An antibody Fv against a DUF3853 family protein

An aspartate on one helix of the target, a DUF3853 family protein from the Chryseobacterium group, met the starting antibody in two ways: it paired with an arginine and lay against a tryptophan. Around it stretched a polar surface of helices and strand, with further acidic residues close by and several lysines.

Target sequence: MITKDTLIAHLTVEEFLSLQNRPIAKKYEYGIKGIAKIFGCSRDKAQKIKNSGDIDEAIYQNKNTIVIDVDRALVLFAENGKK

Starting antibody: VH: EVQLVQSGAEVKKPGASVKVSCKASGYTYTGGRAYWVRQAPGQGLEWIGEIWTNNGNTNFNEKFKSRATLTVDTSTSTAYLELSSLRSEDTAVYYCARRRSLAYWGQGTLVTVSS VL: DIQMTQSPSSLSASVGDRVTITCKASQNIDDDVAWFQQKPGKAPKGLIYSTDTLLSGVPSRFSGSGSGTDFTLTISSLQPEDFATYYCQQKDDYTLTFGQGTKVEIK

Predicted starting complex, target first:
Amino acid sequence: MITKDTLIAHLTVEEFLSLQNRPIAKKYEYGIKGIAKIFGCSRDKAQKIKNSGDIDEAIYQNKNTIVIDVDRALVLFAENGKK
Amino acid sequence: EVQLVQSGAEVKKPGASVKVSCKASGYTYTGGRAYWVRQAPGQGLEWIGEIWTNNGNTNFNEKFKSRATLTVDTSTSTAYLELSSLRSEDTAVYYCARRRSLAYWGQGTLVTVSS
Amino acid sequence: DIQMTQSPSSLSASVGDRVTITCKASQNIDDDVAWFQQKPGKAPKGLIYSTDTLLSGVPSRFSGSGSGTDFTLTISSLQPEDFATYYCQQKDDYTLTFGQGTKVEIK
């Protein structure tokens, strides 16, 4: 599709960025402190959010190591929080 | 709507193993935890363990840790509980549950252990 | 391990009564109590999670409250379909514990 003869004016923003060999960066946060940062809340409230399971699908957990996909956590929290 | 469908009833002898399946539909295995709970006849609910479906990491009730194995096949959206070295006191209905604090439950799988 | 003790273990009530079931944790927990309903021969059904958040499709006569060690499930006006056994449950990062259950029977 894209060749050396393709005009830049004919690219989408995403196609242009892919030519620079620069993937769209994912945002991650870490630990309960990371949950607190994502939602702008106390550590106690972040622990409650984690315990609720509302953002489980955004969490990668191995024992004490907790990694959170930020964009997915925000989406899940919005969908589940009013229920 | 999430629906969990479990494998059918099993009859086993002491010392054998059993493997119970739990297939999720209306909800893809893109993450979250699958929980396993059992209920002996006339008794309350007893947690066995949980598995994170995105990486296979588990936490167990200490009582079951040496005999229970939890796995997930993400291509079929199916979680599995295997319990080895069965005894008569393992006779129970085995449930899988998912989402939030176990909001959605499978229909249960009766496992009978008798000589 | 955190132990969850329900009271009463059973109760008899009439349709229309206000029913209160309590669950006491052996130590402080962070408002992560869930409540379940189970009828004979059926799987448990979730009612409430995070102490007071009603699951979708659960009638509004069910409510939860509490903090610390003391948690309550309330049915404001008991209906014929509410005669069942009720369980509380706590969950932390590594362990999950159920109460022993409360049977609600017709008076």
């Amino acid at each position: 599709m894209i060749t050396k003869d393709t005009l830049i004016a004919h690219l989408t923003v995403e196609e242009f960025l892919s030519l620079q060999n620069r993937p769209i960066a994912k945002k991650y946060e870490y630990g309960i402190k990371g949950i607190a940062k994502i939602f702008g809340c106390s550590r106690d409230k972040a622990q409650k959010i984690k315990n609720s399971g509302d953002i489980d699908e955004a969490i990668y957990q191995n024992k004490n190591t907790i990694v959170i996909d930020v964009d997915r956590a925000l989406v899940l929290f919005a969908e589940n929080g009013k229920k | 709507e999430v629906q969990l469908v479990q494998s059918g009833a099993e009859v086993k002898k002491p010392g054998a193993s059993v493997k119970v399946s739990c297939k999720a539909s209306g909800y893809t295995y893109t993450g979250g935890r699958a929980y396993w709970v059992r209920q002996a006849p006339g008794q309350g609910l007893e947690w066995i363990g949980e598995i994170w479906t995105n990486n296979g990491n588990t936490n167990f009730n200490e009582k079951f840790k040496s005999r229970a194995t939890l796995t997930v096949d993400t291509s079929t959206s199916t979680a599995y509980l295997e319990l080895s070295s069965l005894r008569s006191e393992d006779t129970a209905v085995y449930y899988c549950a998912r989402r939030r604090s176990l909001a959605y439950w499978g229909q249960g799988t009766l496992v009978t252990v008798s000589s | 391990d955190i132990q969850m003790t329900q009271s009463p273990s059973s109760l008899s009530a009439s349709v229309g009564d206000r029913v209160t079931i309590t669950c006491k944790a052996s130590q402080n927990i962070d408002d992560d109590v869930a409540w379940f309903q189970q009828k004979p021969g059926k799987a448990p059904k979730g009612l409430i999670y995070s102490t007071d958040t009603l699951l979708s499709g659960v009638p509004s006569r069910f409510s939860g409250s509490g903090s610390g060690t003391d948690f309550t499930l309330t049915i404001s006006s008991l209906q014929p379909e509410d005669f069942a056994t009720y369980y509380c449950q706590q969950k932390d990062d590594y362990t999950l514990t159920f109460g022993q259950g409360t049977k609600v029977e017709i008076k």

The structures and changes in binding described here were computed predictions, and none was measured. Antibody residues are marked VH or VL and numbered sequentially along each chain, not by an antibody scheme.

The first design changed VL Tyr49 to Asp. This framework tyrosine rested against target Ser52 and Asp54 and hydrogen-bonded to the latter. The swap was predicted to be strongly deleterious, and no reliable complex emerged. A carboxylate placed beside target Asp54 probably repelled it. The starting antibody remained the best design so far.

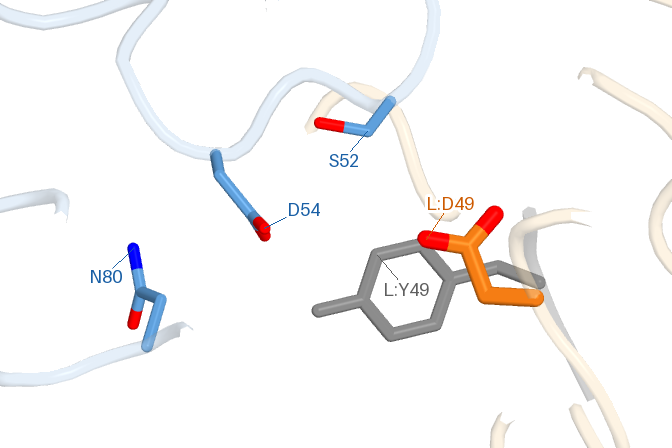
VL Tyr49 to Asp beside target Ser52, Asp54 and Asn80, with the old side chain gray, the new one orange and target residues blue. Dashes in these pictures mark polar contacts in a single prediction; the text goes by what most predictions agree on, which may be fewer bonds.

In CDR-H2, the next design changed VH Asn55 to Ser. The asparagine had hydrogen-bonded to the backbone of target Gln61, in a strand. The modelled interaction got stronger, and the swap was carried forward. Serine preserved that bond and also settled against target Tyr60 and Asn62, suggesting that a shorter polar side chain fitted the strand more closely. Nearby, VH Asn57 moved its hydrogen bond from the backbone of target Gln61 to that of Lys63.

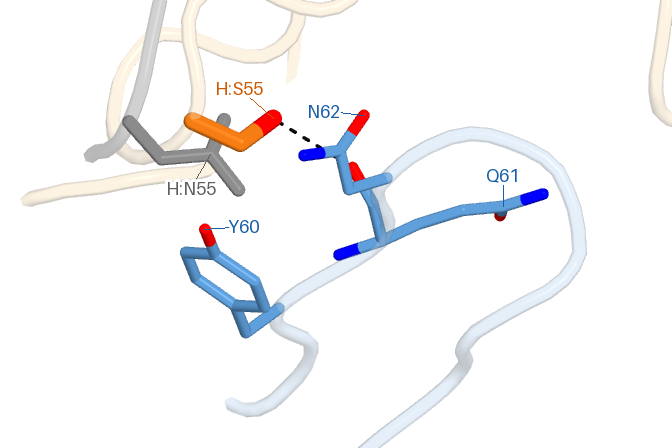
VH Asn55 to Ser, with target Tyr60, Gln61 and Asn62.

VH Ser101 to Thr was then combined with VL Tyr49 to Glu. The serine, in CDR-H3, bonded to the backbone of target Ser52, while the tyrosine now reached the backbone of target Asn80 as well as Ser52 and Asp54. By the score, this design was far inferior to the best so far. It could not be placed on the target with confidence. An acid near target Asp54 was again the likely trouble, although the threonine may have contributed.

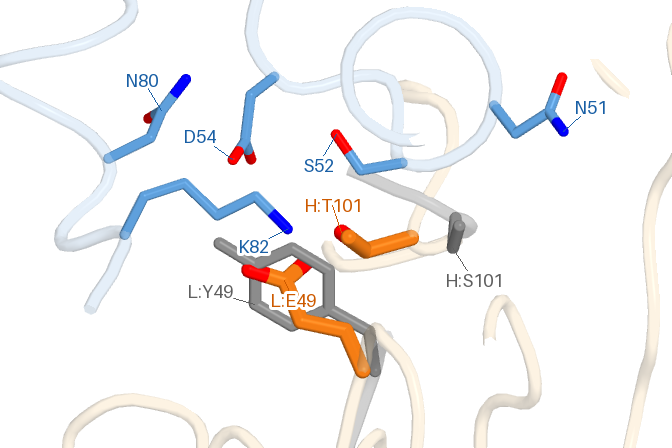
VL Tyr49 to Glu and VH Ser101 to Thr, with target Asn51, Ser52, Asp54, Asn80 and Lys82.

Another design paired VH Asn57 to Asp with VL Asp32 to Asn. The former residue, in CDR-H2, touched target Asn62 and bonded to the Lys63 backbone; the latter, in CDR-L1, lay against target Asn51. The pair was predicted to be beneficial, and both swaps were kept. Each preserved the old contacts, with VH Asp57 adding packing and a salt bridge to target Lys63, and VL Asn32 a hydrogen bond to the backbone of target Asn51. Either the matched charge or the new amide donor could have supplied the gain.

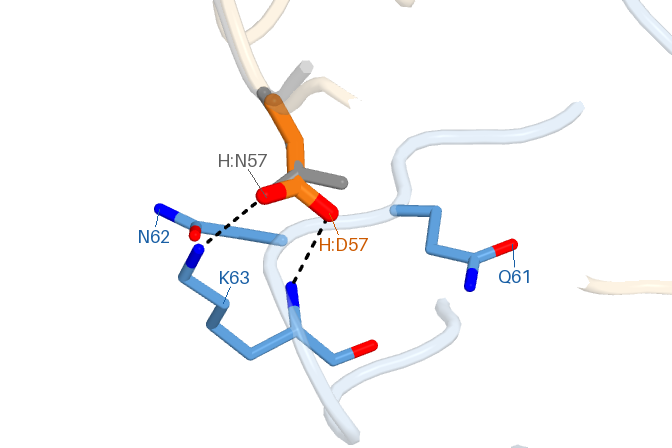
VH Asn57 to Asp, with target Gln61, Asn62 and Lys63.

In CDR-H1, VH Tyr29 to Glu replaced a ring that lay across target Glu57, Arg72 and Leu76. The swap was predicted to be neutral, and tyrosine stayed. Glutamate touched only target Glu57, so the ring's broader packing apparently added little on balance.

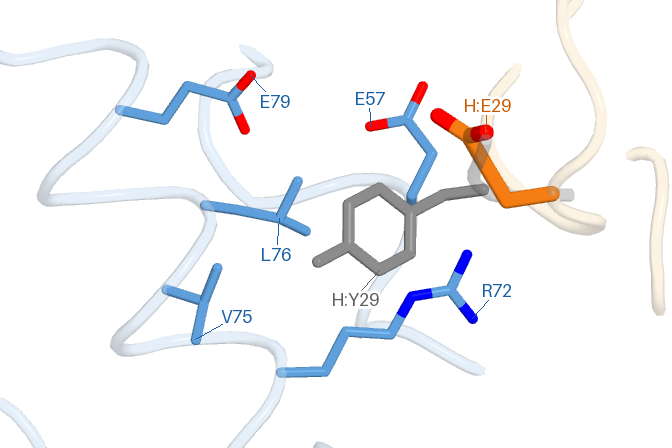
VH Tyr29 to Glu, with target Glu57, Arg72, Val75, Leu76 and Glu79.

Further along that loop came VH Arg33 to Trp. The arginine formed a salt bridge with target Asp56 and bonded to the backbone of target Lys50, despite lying near that lysine's positive charge. The modelled interaction became much weaker, with no dependable arrangement of the complex. A rigid, neutral indole could not replace the charge pair and may also have been too bulky.

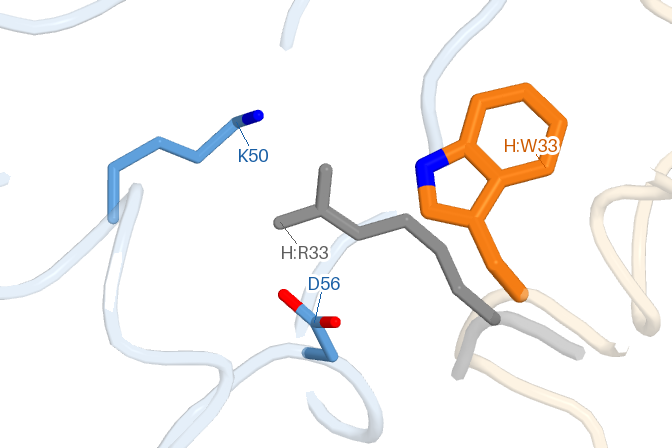
VH Arg33 to Trp, with target Lys50 and Asp56.

VH Trp52 to Gln altered the CDR-H2 residue that covered target Asp56, Ile59 and Gln61. This design was far inferior by the score, and its position on the target was uncertain. Glutamine presumably lacked the broad, flat surface needed to span the helix residue and the neighbouring strand.

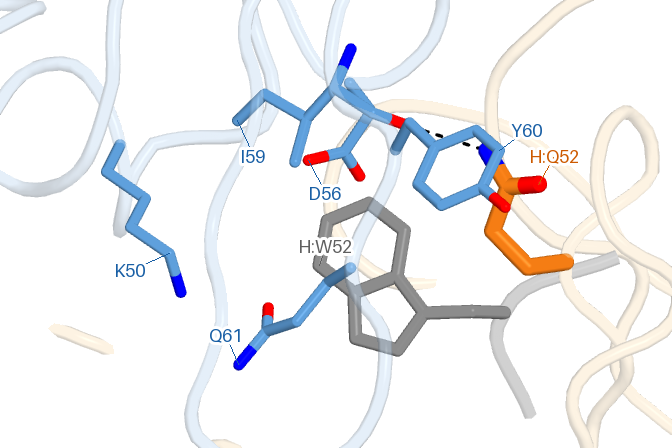
VH Trp52 to Gln, with target Lys50, Asp56, Ile59, Tyr60 and Gln61.

In CDR-H3, VH Arg99 to Ser was made together with VH Arg100 to Thr. The first arginine formed a salt bridge with target Glu57, and the second lay against target Asn80 and hydrogen-bonded to it. The predicted effect was strongly deleterious. Both replacements only grazed target Gly53 and their former partners, and hydrogen bonds from VH Asn54 and VL Lys91 to the target backbone disappeared. Reach and positive charge seemed to suit this acidic patch, though the share of each arginine was unresolved.

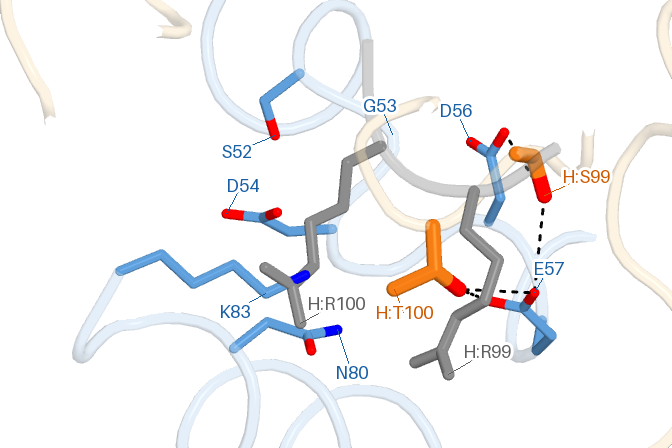
VH Arg99 to Ser and Arg100 to Thr, with target Ser52, Gly53, Asp54, Asp56, Glu57, Asn80 and Lys83.

VL Asn32 to Ile replaced the amide that touched target Asn51 and bonded to its backbone. The modelled interaction stayed about as strong, and asparagine was retained. Isoleucine packed against target Lys48, Asn51 and Ser52, but the bonds to the Asn51 backbone from this position and from VL Lys91 were lost. Wider packing may have compensated for them.

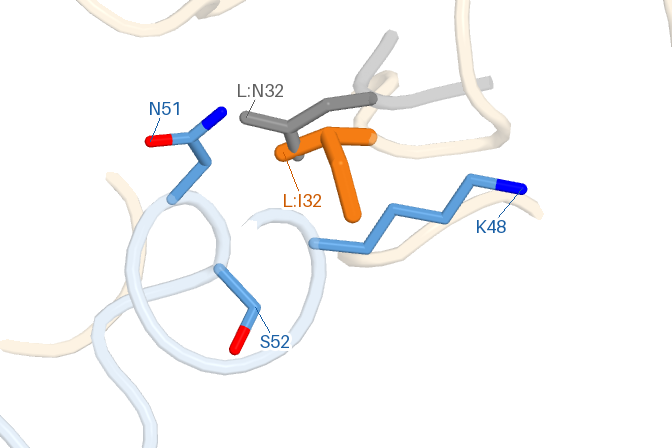
VL Asn32 to Ile, with target Lys48, Asn51 and Ser52.

A further design joined VH Ser55 to Met with VH Arg33 to Trp. The serine touched target Tyr60 and bonded to the Gln61 backbone, while the arginine engaged target Asp56 and Lys50. The combination was predicted to be strongly deleterious and gave no trustworthy complex. Since the tryptophan alone had done the same, little could be inferred about methionine.

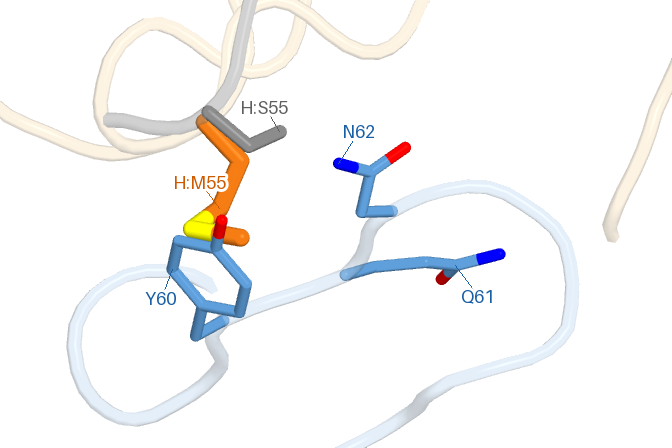
VH Ser55 to Met, with target Tyr60, Gln61 and Asn62.

Next came VL Tyr49 to Phe with VL Asp92 to Asn. The tyrosine still lay against target Ser52 and Asp54, bonding to Asp54 and the Asn80 backbone; the aspartate, in CDR-L3, only brushed target Asn51. The modelled interaction got much stronger, making this the best design so far. VL Phe49 had no persistent target contact, whereas VL Asn92 packed against target Asn51. Elsewhere, VH Arg100 gained a salt bridge to target Asp54 and a bond to the Asn80 backbone, and VH Arg99 packed against target Glu57. Removing the hydroxyl may have freed its two partners for VH Arg100, without introducing the repulsion expected of an acid. Neither swap was tested alone, however, so the credit belonged to the pair.

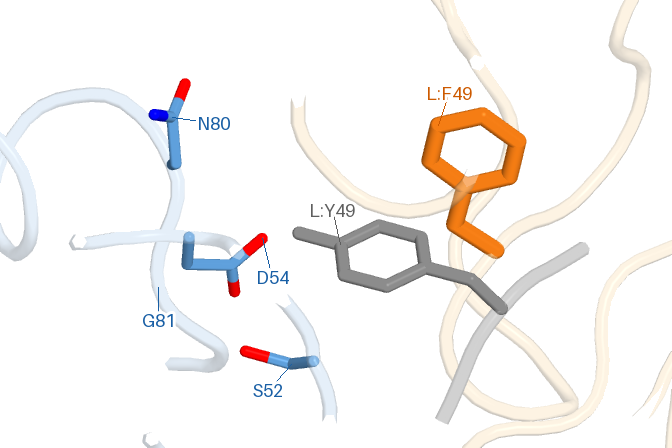
VL Tyr49 to Phe, with target Ser52, Asp54, Asn80 and Gly81.

On that background, VH Tyr29 to Ser accompanied VH Ser101 to Gly. The tyrosine covered target Glu57, Arg72 and Leu76, and the serine scarcely reached target Ser52. This design was inferior by the score. VH Ser29 merely skimmed target Arg72, as VH Gly101 did target Ser52 and Gly53. VH Arg99 lost its packing, and VL Asp30 and Asn92 lost contacts with target Asn51. Because glutamate had been tolerated at VH position 29, loss of the ring was an incomplete explanation; glycine may have loosened CDR-H3.

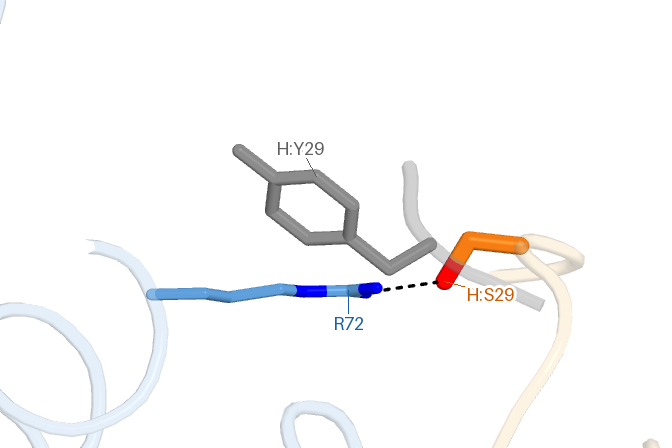
VH Tyr29 to Ser, with target Arg72.

VH Tyr29 to Lys and VH Arg33 to Leu were then tried together. The ring had the same three partners, and the arginine held target Asp56 and the Lys50 backbone. The modelled interaction weakened greatly, and no confident placement was found. Loss of the salt bridge was a plausible cause, as with tryptophan, although a lysine near target Arg72 could have added repulsion.

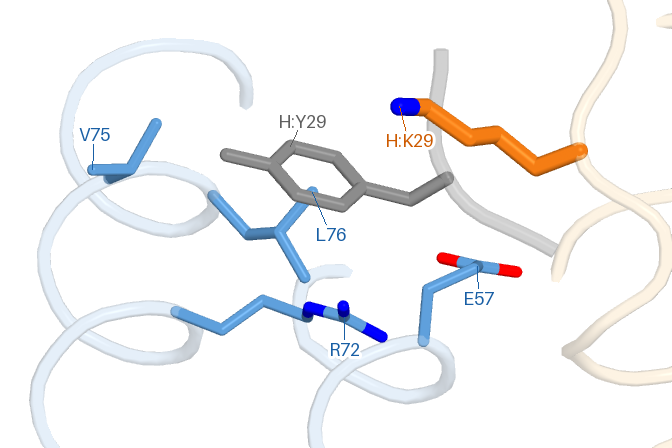
VH Tyr29 to Lys, with target Glu57, Arg72, Val75 and Leu76.

VH Gly32 to Ala added a methyl group where CDR-H1 lightly touched target Asp56 and Glu57. The swap was predicted to be strongly deleterious. Alanine packed against target Glu57, while VH Arg99 ceased to do so. VL Asn32 lost its packing with target Ser52, and the backbone of target Asn51 bonded to VH Ser101 instead of VL Lys91. The methyl may have crowded a close approach, or disfavored a loop shape accessible to glycine.

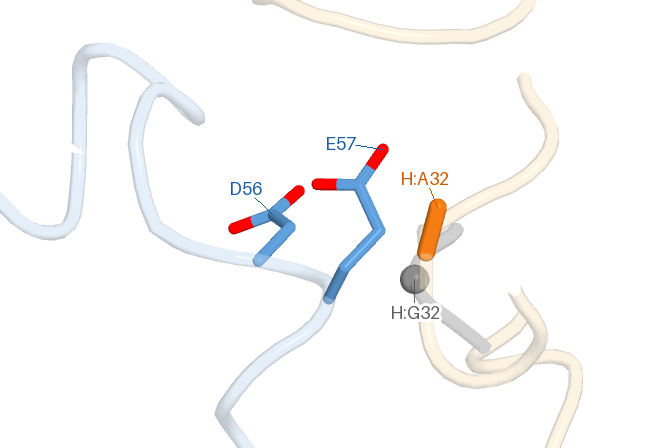
VH Gly32 to Ala, with target Asp56 and Glu57.

VH Gly31 to Pro was paired with VL Asp52 to Asn. The glycine made only glancing contact with target Glu57, and the aspartate, in CDR-L2, formed a salt bridge with target Lys82. By the score, the result was far inferior. Proline packed against target Glu57, Ala58, Ile59 and Tyr60, and other VH residues gained contacts with target Asp56 and Gln61. However, VH Tyr29 lost its packing and VL Asn52 had no lasting partner. A reshaped loop, the missing charge pair, or both may have outweighed the additions.

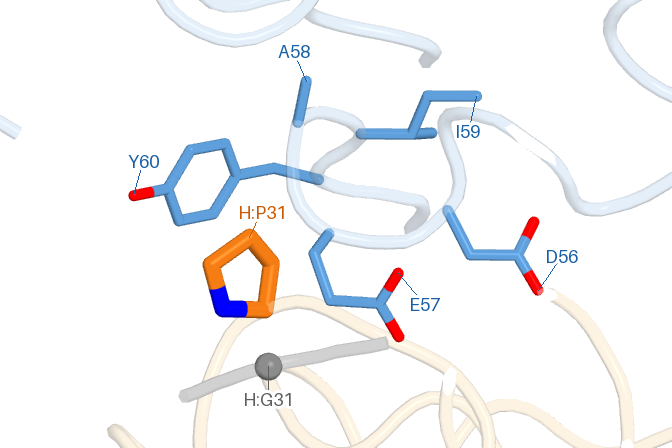
VH Gly31 to Pro, with target Asp56, Glu57, Ala58, Ile59 and Tyr60.

The best design overall carried VH Asn55 to Ser, VH Asn57 to Asp, VL Asp32 to Asn, VL Tyr49 to Phe and VL Asp92 to Asn. Its interface was confidently predicted, and its modelled interaction was much stronger than that of the starting antibody.

Final antibody: VH: EVQLVQSGAEVKKPGASVKVSCKASGYTYTGGRAYWVRQAPGQGLEWIGEIWTNSGDTNFNEKFKSRATLTVDTSTSTAYLELSSLRSEDTAVYYCARRRSLAYWGQGTLVTVSS VL: DIQMTQSPSSLSASVGDRVTITCKASQNIDDNVAWFQQKPGKAPKGLIFSTDTLLSGVPSRFSGSGSGTDFTLTISSLQPEDFATYYCQQKNDYTLTFGQGTKVEIK

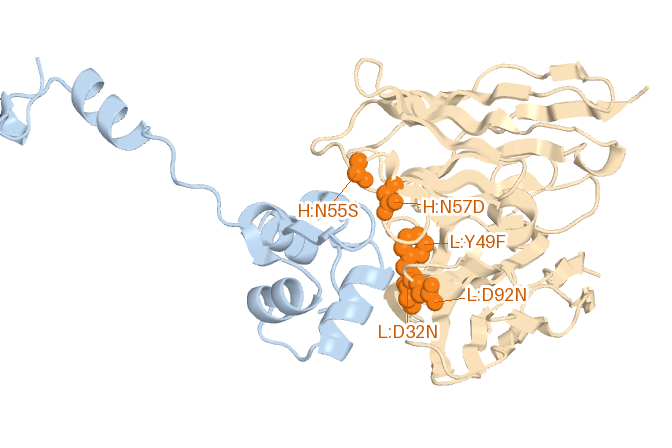
The whole final complex, with the target pale blue, the antibody pale orange and side chains that differ from the start as orange spheres.

Taken together, the predictions favored long, positive side chains facing the target's acidic patch: VH Arg33 at target Asp56, VH Arg99 at target Glu57 and VH Arg100 at target Asp54. Along the target strand they favored a broad aromatic ring, VH Trp52, and a small polar residue, VH Ser55. Acids met the outlying lysines, with VH Asp57 near target Lys63, VL Asp31 and Asp52 at target Lys82, and VL Asp93 at target Lys50. Neutral amides at VL positions 32 and 92 beside target Asn51, and phenylalanine at VL position 49, were favored as members of paired swaps. VH position 29 tolerated glutamate, and VL position 32 isoleucine. The predictions argued against an acid at VL position 49, removal of the VH arginines or VH Trp52, and even a methyl group at VH Gly32. Proline at VH position 31 combined with loss of the VL Asp52 charge was also disfavored, despite the new packing it brought.